# Designing a minibinder against a Novosphingobium Rap1a immunity protein domain-containing protein

Target, a Rap1a immunity protein domain-containing protein from Novosphingobium: MLFSLLAASALAKLDPQAEADLRCMAVFAVAASQNEEPDAGSIGAIMYYLGRLEGRTVDFNFQTYLLQLLNSSKYTVEVAQADAERCGKEMSDKASQLEVVGRMMQGGSESGGH

Starting minibinder: SSSSSSIESLKDFFKSAFKEAKEELEKKNNEEAKKMLKELEKREESVEESDDVTEIRITFIIFLVYTYLALKA

Folding the sequences together gives this model.
Amino acid sequence: MLFSLLAASALAKLDPQAEADLRCMAVFAVAASQNEEPDAGSIGAIMYYLGRLEGRTVDFNFQTYLLQLLNSSKYTVEVAQADAERCGKEMSDKASQLEVVGRMMQGGSESGGH
Amino acid sequence: SSSSSSIESLKDFFKSAFKEAKEELEKKNNEEAKKMLKELEKREESVEESDDVTEIRITFIIFLVYTYLALKA
Repeated sequence: MLFSLLAASALAKLDPQAEADLRCMAVFAVAASQNEEPDAGSIGAIMYYLGRLEGRTVDFNFQTYLLQLLNSSKYTVEVAQADAERCGKEMSDKASQLEVVGRMMQGGSESGGH
Repeated sequence: SSSSSSIESLKDFFKSAFKEAKEELEKKNNEEAKKMLKELEKREESVEESDDVTEIRITFIIFLVYTYLALKA
């Protein structure tokens, strides 16, 4: 249920757009987990939303907010599936406009983007 | 904007989360949980060997989400 790792920090202060971006990060984490090796597209999407969150929220602690989301009884598999439709469309629209999110591949892995 | 001390803190957090996830999976004690435990061990080893903050963060995000949603099922 609630992990002992949750510190009583700024758990309830994400604005609605940040909450939506966090949910999209989780959607693409699910997508990445569906393959034996995470594909570059899913990793890129995760990094895209993580970057938006860090750029919007000063001192964004992704571990704490992610655990808060995952431990919420309101965040069910069905909710995550509903989020997937919205997040998939948003990422598809961005992919049409954006160059490859190549910075996500910093750690010495230079997977070619599209 | 991560630093070396951030890497150690992140690995420590991942290890603690991994231990808790493993305990929950052991309570399930079924074939699905055994498969997930093997996957967790593989990913833990990958994180331990990495000095890349981005790789560690991505692996952590994927694992937490995958495990927790599976535990919710």

Every structure and binding outcome described here was computed, and none was measured.

## Y68F and L69V

The binder bearing Y68F and L69V was predicted to engage the target less tightly than the incumbent, here the starting sequence. Both changes trimmed side chains near the end of binder helix 3. Y68 had rested against target F3 and L70, whereas F68 kept only L70, and V69 no longer reached target Y75. Binder K72 also lost its hydrogen bond to the backbone of target S72. This end of the helix may have loosened, despite new contacts elsewhere.

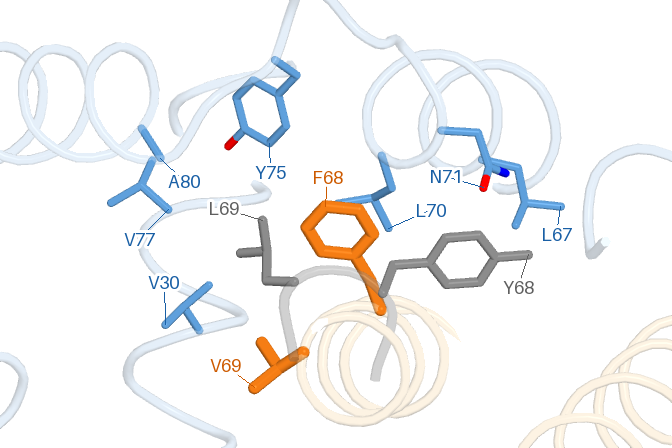
Y68F and L69V near target L70, N71 and Y75, with old side chains gray, new ones orange and target residues blue. Throughout, dashed lines are the polar contacts of just the one model drawn; some don't hold up in repeat predictions, and the text doesn't count them.

## A17F, D52Y and R57Q

With A17F, D52Y and R57Q, the modelled complex was far less stable, and the binder could not be placed reliably. Binder R57, on helix 3, had lain against target L50 and F62 while forming a salt bridge with target E54, which neutral glutamine cannot do. A17, on helix 1, had only grazed target L5, and loop residue D52 had made no lasting contact. The lost charge was a plausible cause, but so was either added ring.

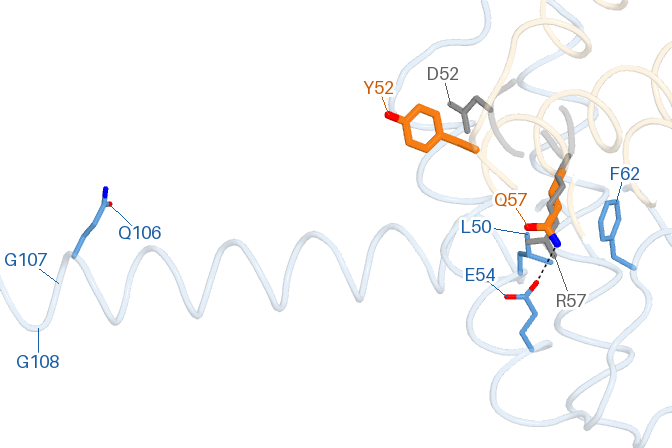
R57Q and D52Y, shown with target L50, E54, F62 and Q106.

## R57L and V65A

Against the target, the R57L and V65A form performed far worse than the incumbent in the prediction, again without a dependable binding position. Leucine could supply the hydrophobic character of the arginine stem, but no charge for target E54. Further along helix 3, V65 had sat among target A26, A29, L66 and L70, where alanine would fill less space. Either loss may have mattered.

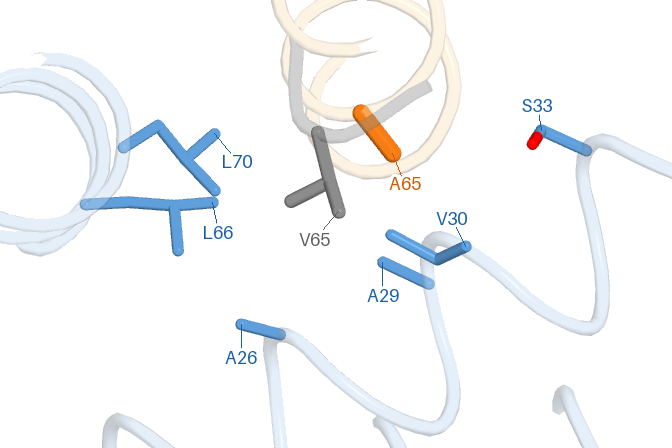
V65A among target A26, A29, V30, L66 and L70.

## E55M and L64I

With E55M and L64I included, the binder was expected to outbind the incumbent, and this design took its place. The contacts offered little explanation. Neither glutamate nor methionine at binder position 55 touched the target consistently, and I64 only brushed target L66, L67 and L70, against which L64 had nestled. Binder K72 gained contact with target Y75, while binder T54 lost target M47. Removing a charge from helix 3 near a hydrophobic surface might have helped.

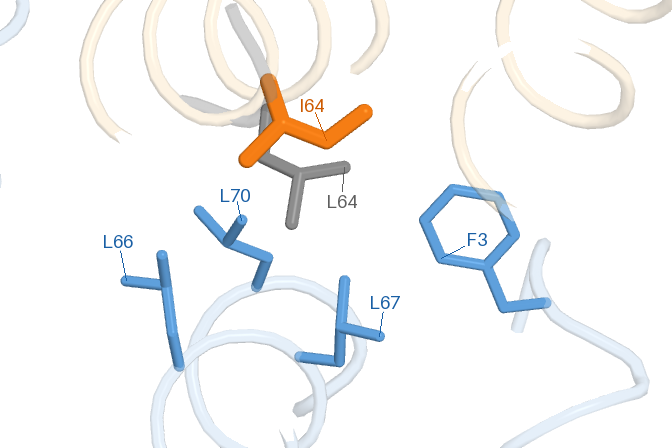
L64I beside target F3, L66, L67 and L70.

## T54M and Y68F

On the prediction, I'd call T54M with Y68F a loser for binding, and the incumbent stayed. Binder M54 just reached target M47 and L50, where threonine had made no lasting contact. Binder F68 kept the tyrosine's contacts with target L2 and L70 and added F3 and N71. The new side chains thus touched more of the target, which did not explain the decline.

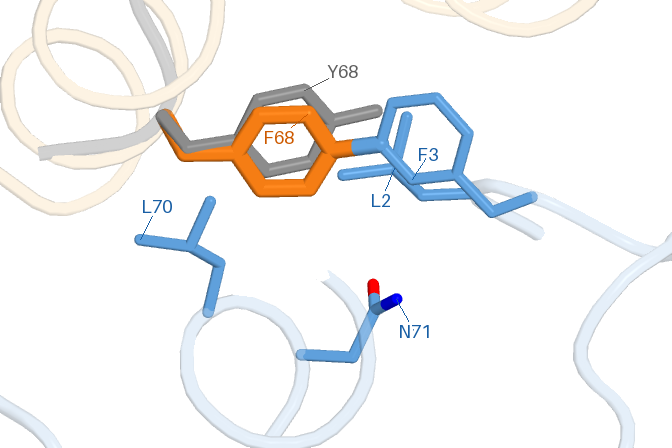
Y68F with target L2, F3, L70 and N71.

## S6K, R57K and Y66E

Judged against the incumbent, S6K, R57K and Y66E conferred improved predicted binding, and all were carried forward. Binder K6, on helix 1, formed a salt bridge with target D59 where serine had made no steady contact. K57 preserved what arginine had done, laying its stem against target L50 and F62 and pairing with target E54. Binder E66 touched target S33, as the tyrosine had. The new salt bridge was the most visible gain, although it was never tested alone. Binder E39 also now lay close to the like-charged target E36.

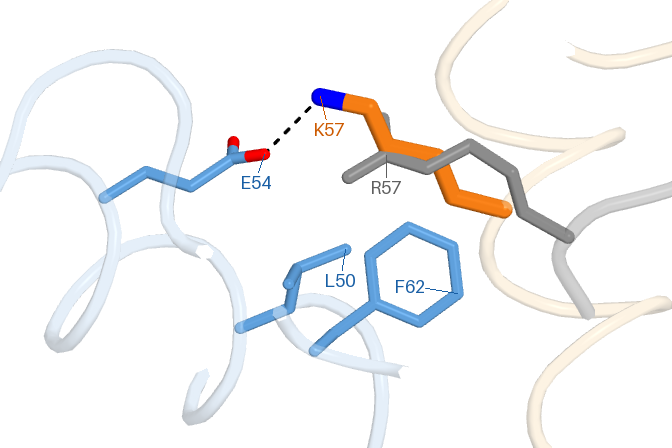
R57K alongside target L50, E54 and F62.

## K57Y and I61G

The binder bearing K57Y and I61G was predicted to engage the target far less tightly than the incumbent, and no reliable arrangement emerged. Binder I61 had occupied the middle of the interface, touching target M25, I46, L50, F62 and L66. Glycine would leave that hydrophobic site empty and tends to weaken a helix. One turn away, tyrosine could not replace the charge that K57 had offered target E54. I suspect the combination undermined the main grip of helix 3.

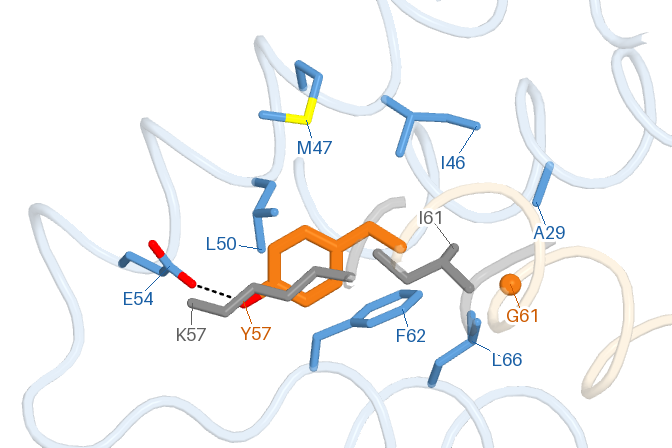
K57Y and I61G facing target I46, L50, E54, F62 and L66.

## S16A, V53L and I58V

Once the binder acquired S16A, V53L and I58V, the computed complex was more stable, and this became the incumbent. Binder A16 gave up the serine's faint touch on target L5, and position 53 stayed clear of the target. Binder V58 kept target I46 but lost the isoleucine's contacts with I43 and M47. Contacts therefore did not account for the gain. Alanine and leucine favor helices more than serine and valine do, so a steadier binder fold was one possibility.

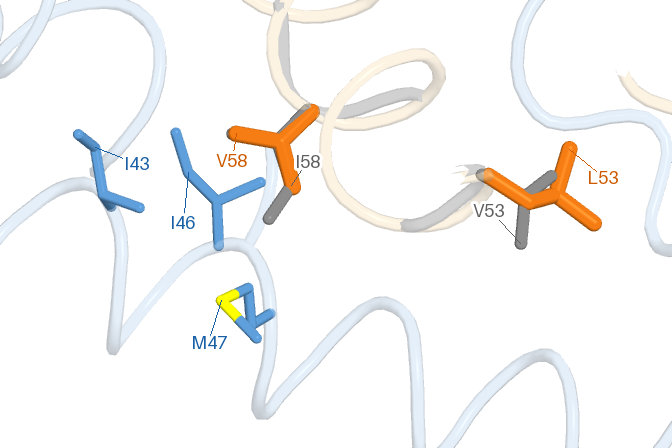
I58V and V53L, shown with target I43, I46 and M47.

## S50L, Y68F and A73S

The form carrying S50L, Y68F and A73S performed worse against the target than the incumbent in the model. Binder positions 50, in a loop, and 73, at the chain's end, made no steady target contact before or after. In the incumbent, Y68 touched target L2 and L70 and hydrogen-bonded to the backbone of L70. F68 touched L70 and N71 but lost both L2 and the hydrogen bond, making it the likeliest culprit.

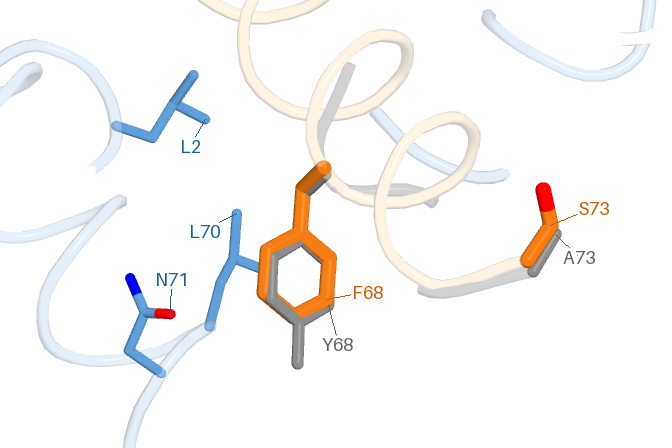
Y68F and A73S near target L2, L70 and N71.

## S50L and Y68F

With just S50L and Y68F, the binder was again expected to underperform the incumbent, so A73S was not needed for a decline. Binder L50 stayed away from the target, and F68 retained only its nonpolar contact with target L70. Every design containing Y68F had lost, suggesting a preference for tyrosine, although the change never appeared alone. The missing hydrogen bond could be only part of the reason, since F68 had also lost to incumbents that lacked that bond.

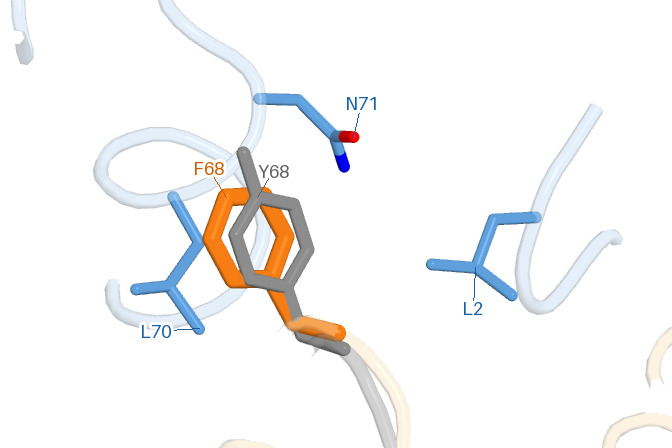
Y68F next to target L2, L70 and N71.

## E20Q, F63W and V65A

I'd call E20Q, F63W and V65A a heavy loser for predicted binding. Binder E20, on helix 1, had hydrogen-bonded to target S4 and to the backbone of F3 and S4. A carboxylate is well suited to accepting such bonds, and Q20 kept none of them. Binder F63 had leaned on target F3, but the larger W63 did not. Binder A65 still touched target A29 and V30, so the damage seemed to center on the target's N-terminus. The salt bridge from binder K6 to target D59 disappeared too.

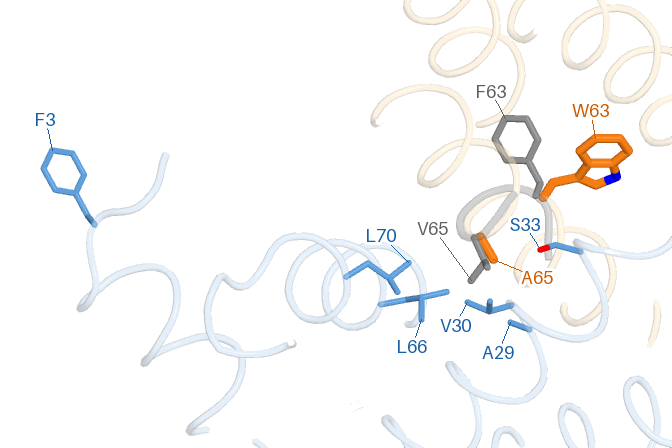
V65A and F63W with target F3, A29, V30 and L70.

## A17Y and T54M

Relative to the incumbent, A17Y and T54M conferred diminished predicted binding. Binder A17 had sat against target F3, whereas Y17 touched target L67 instead. Binder M54 kept the threonine's contact with target M47 and added L50, while binder I61 lost its own contact with that leucine. The ring at position 17 may have disturbed the fit of the target's N-terminal segment, but this pair could not separate the two effects.

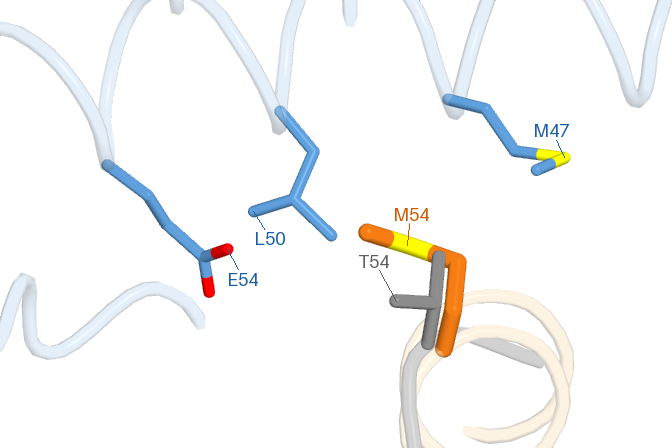
T54M beside target M47, L50 and E54.

## A17Y and K19E

The binder bearing A17Y and K19E was modelled to engage the target less tightly than the incumbent. This time Y17 kept target F3 while reaching L67, and binder position 19 made no steady contact with either charge. Losing F3 therefore could not be a general explanation for the tyrosine designs. Bulk at position 17 remained suspect, though the contacts showed no clear fault.

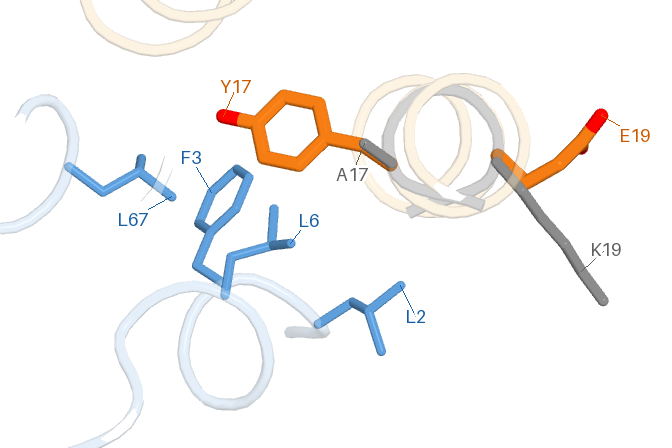
A17Y and K19E, shown with target L2, F3, L6 and L67.

## A17W and I62A

With A17W and I62A, the complex was predicted to be far less stable than the incumbent's. Binder W17 touched target F3 and L67, much as tyrosine had. On helix 3, I62 had fitted against target A32, P38 and I46, but A62 merely skimmed target A29. Binder helix 2 also lost contacts, from E39 to target E36 and from R43 to target P38. Removing the branched side chain probably left a gap on this flank, perhaps compounded by the tryptophan.

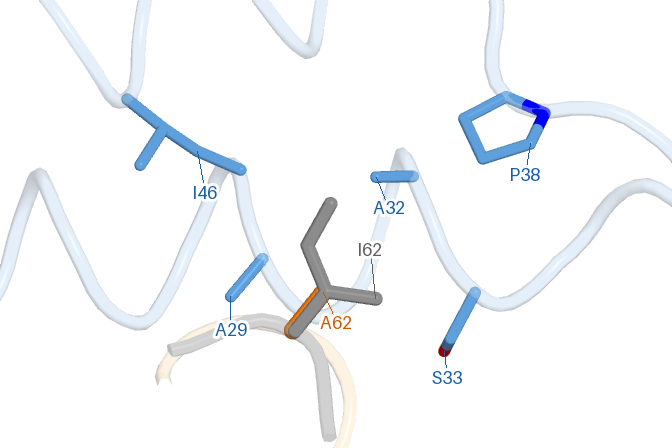
I62A facing target A29, A32, P38 and I46.

## E39D and K57E

Against the target, the E39D and K57E form was computed to perform worse than the incumbent. Binder E57 still lay against target L50 and F62, but put a negative charge beside target E54, where lysine had formed a salt bridge. On helix 2, the shorter D39 withdrew from target E36, ending a like-charge contact. Binder M55 also lost a contact it had by then acquired with target I43. Repulsion at position 57 plausibly outweighed any relief at position 39.

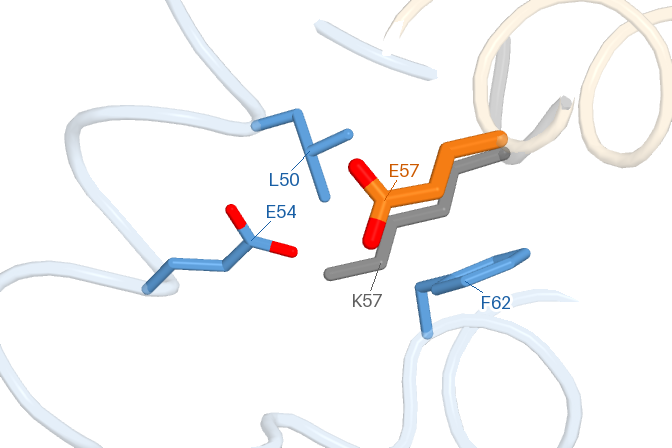
K57E near target L50, E54 and F62.

## A17Y, S46K and T54M

With A17Y, S46K and T54M included, the binder was expected to underperform the incumbent. Binder Y17 exchanged the alanine's contact with target F3 for L2, L5 and L67. Binder M54 again spanned target M47 and L50, and position 46, on helix 2, stayed out of the interface. Added contacts again brought no benefit. Every design with an aromatic residue at position 17 had lost, consistent with a site that prefers something small.

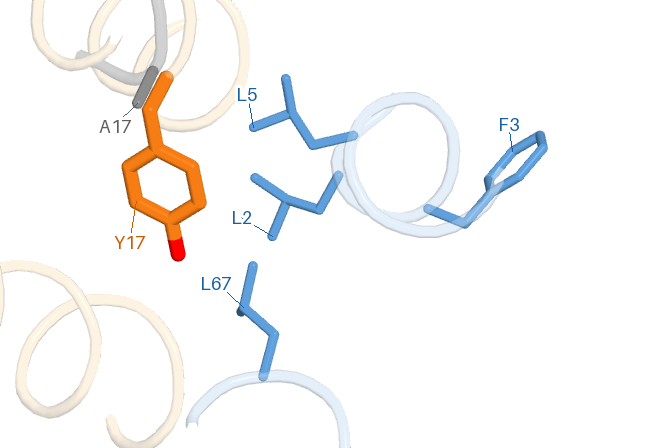
A17Y among target L2, F3, L5 and L67.

## E20S, I61Q and V65P

By the prediction, I'd call E20S, I61Q and V65P a severe loser for binding, with no trustworthy placement on the target. Serine was probably too short to reproduce the hydrogen bonds from binder E20 to target F3 and S4. Glutamine put a polar amide in the hydrophobic site filled by I61. Proline, replacing the valine against target A29 and V30, was likely to distort helix 3. Any of these could have been enough.

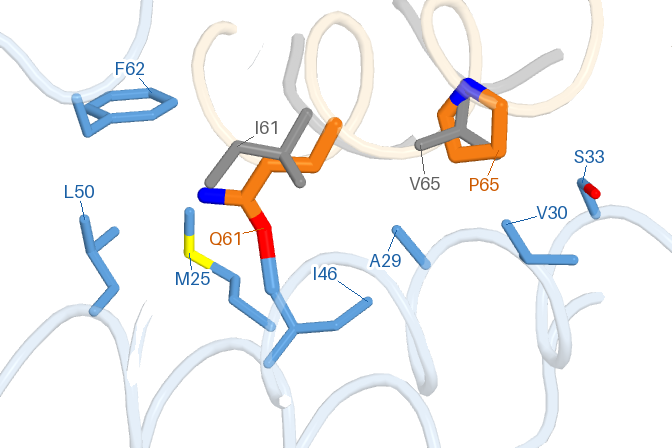
I61Q and V65P with target M25, A29, V30, I46 and F62.

## E39R and T54M

Judged against the incumbent, E39R and T54M conferred improved predicted binding, and both were kept. Binder R39 stayed against target E36 without the glutamate's like charge, and hydrogen-bonded to the backbone of target S33 and N35. Arginine suits this acidic loop, being long, positive and able to donate hydrogen bonds to carbonyls. Binder M54 touched target M47 and added L50, as it had in losing designs. That made E39R the more persuasive contributor, although it was not isolated.

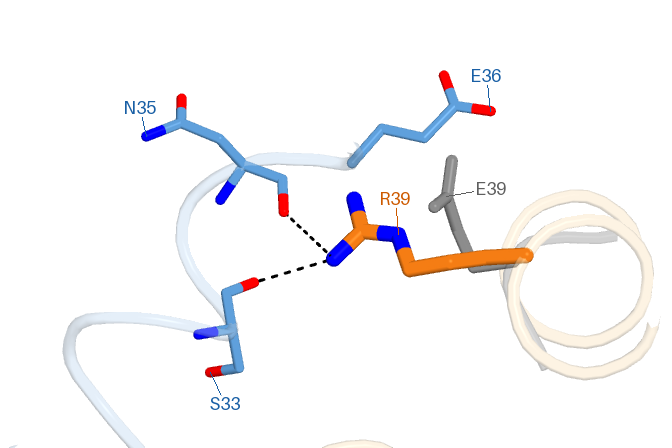
E39R beside target S33, N35 and E36.

## What the predictions favor

The E39R and T54M design was the best overall, with a confidently modelled interface and far better predicted binding than the start. It also carried S6K, S16A, V53L, E55M, R57K, I58V, L64I and Y66E.

Final sequence: SSSSSKIESLKDFFKAAFKEAKEELEKKNNEEAKKMLKRLEKREESVEESDDLMMIKVTFIIFIVETYLALKA

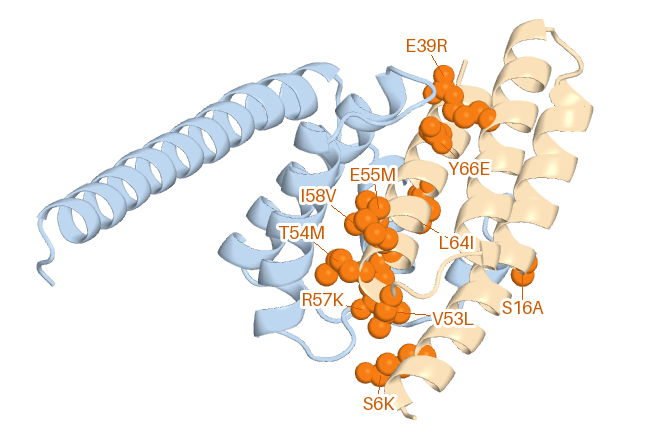
The final complex, with the target pale blue, the binder pale orange and side chains that differ from the start as orange spheres.

The predictions favored an unbroken helix 3 with a hydrophobic face. Binder I61 sat against target M25, I46, F62 and L66, I62 against target A32, P38 and I46, and V65 against target A29 and V30. Binder M54, M55, V58, F60 and I64 extended that surface.

Around it, they favored long, positive side chains facing the target's acidic residues: binder K6 for target D59, lysine or arginine at binder position 57 for target E54, and binder R39 and K42 for the loop around target E36. At the target's N-terminus, they favored binder E20 as a hydrogen-bond acceptor, with a small A17 and the ring of F63 against target F3. Tyrosine was preferred at binder position 68, beside target L70.

Since changes always came in groups, the cautions are inferences. The predictions argued against aromatic bulk at binder position 17, replacing E20 or Y68, removing the positive charge at 57, and putting small, polar or helix-breaking residues into the hydrophobic face at 61, 62 and 65.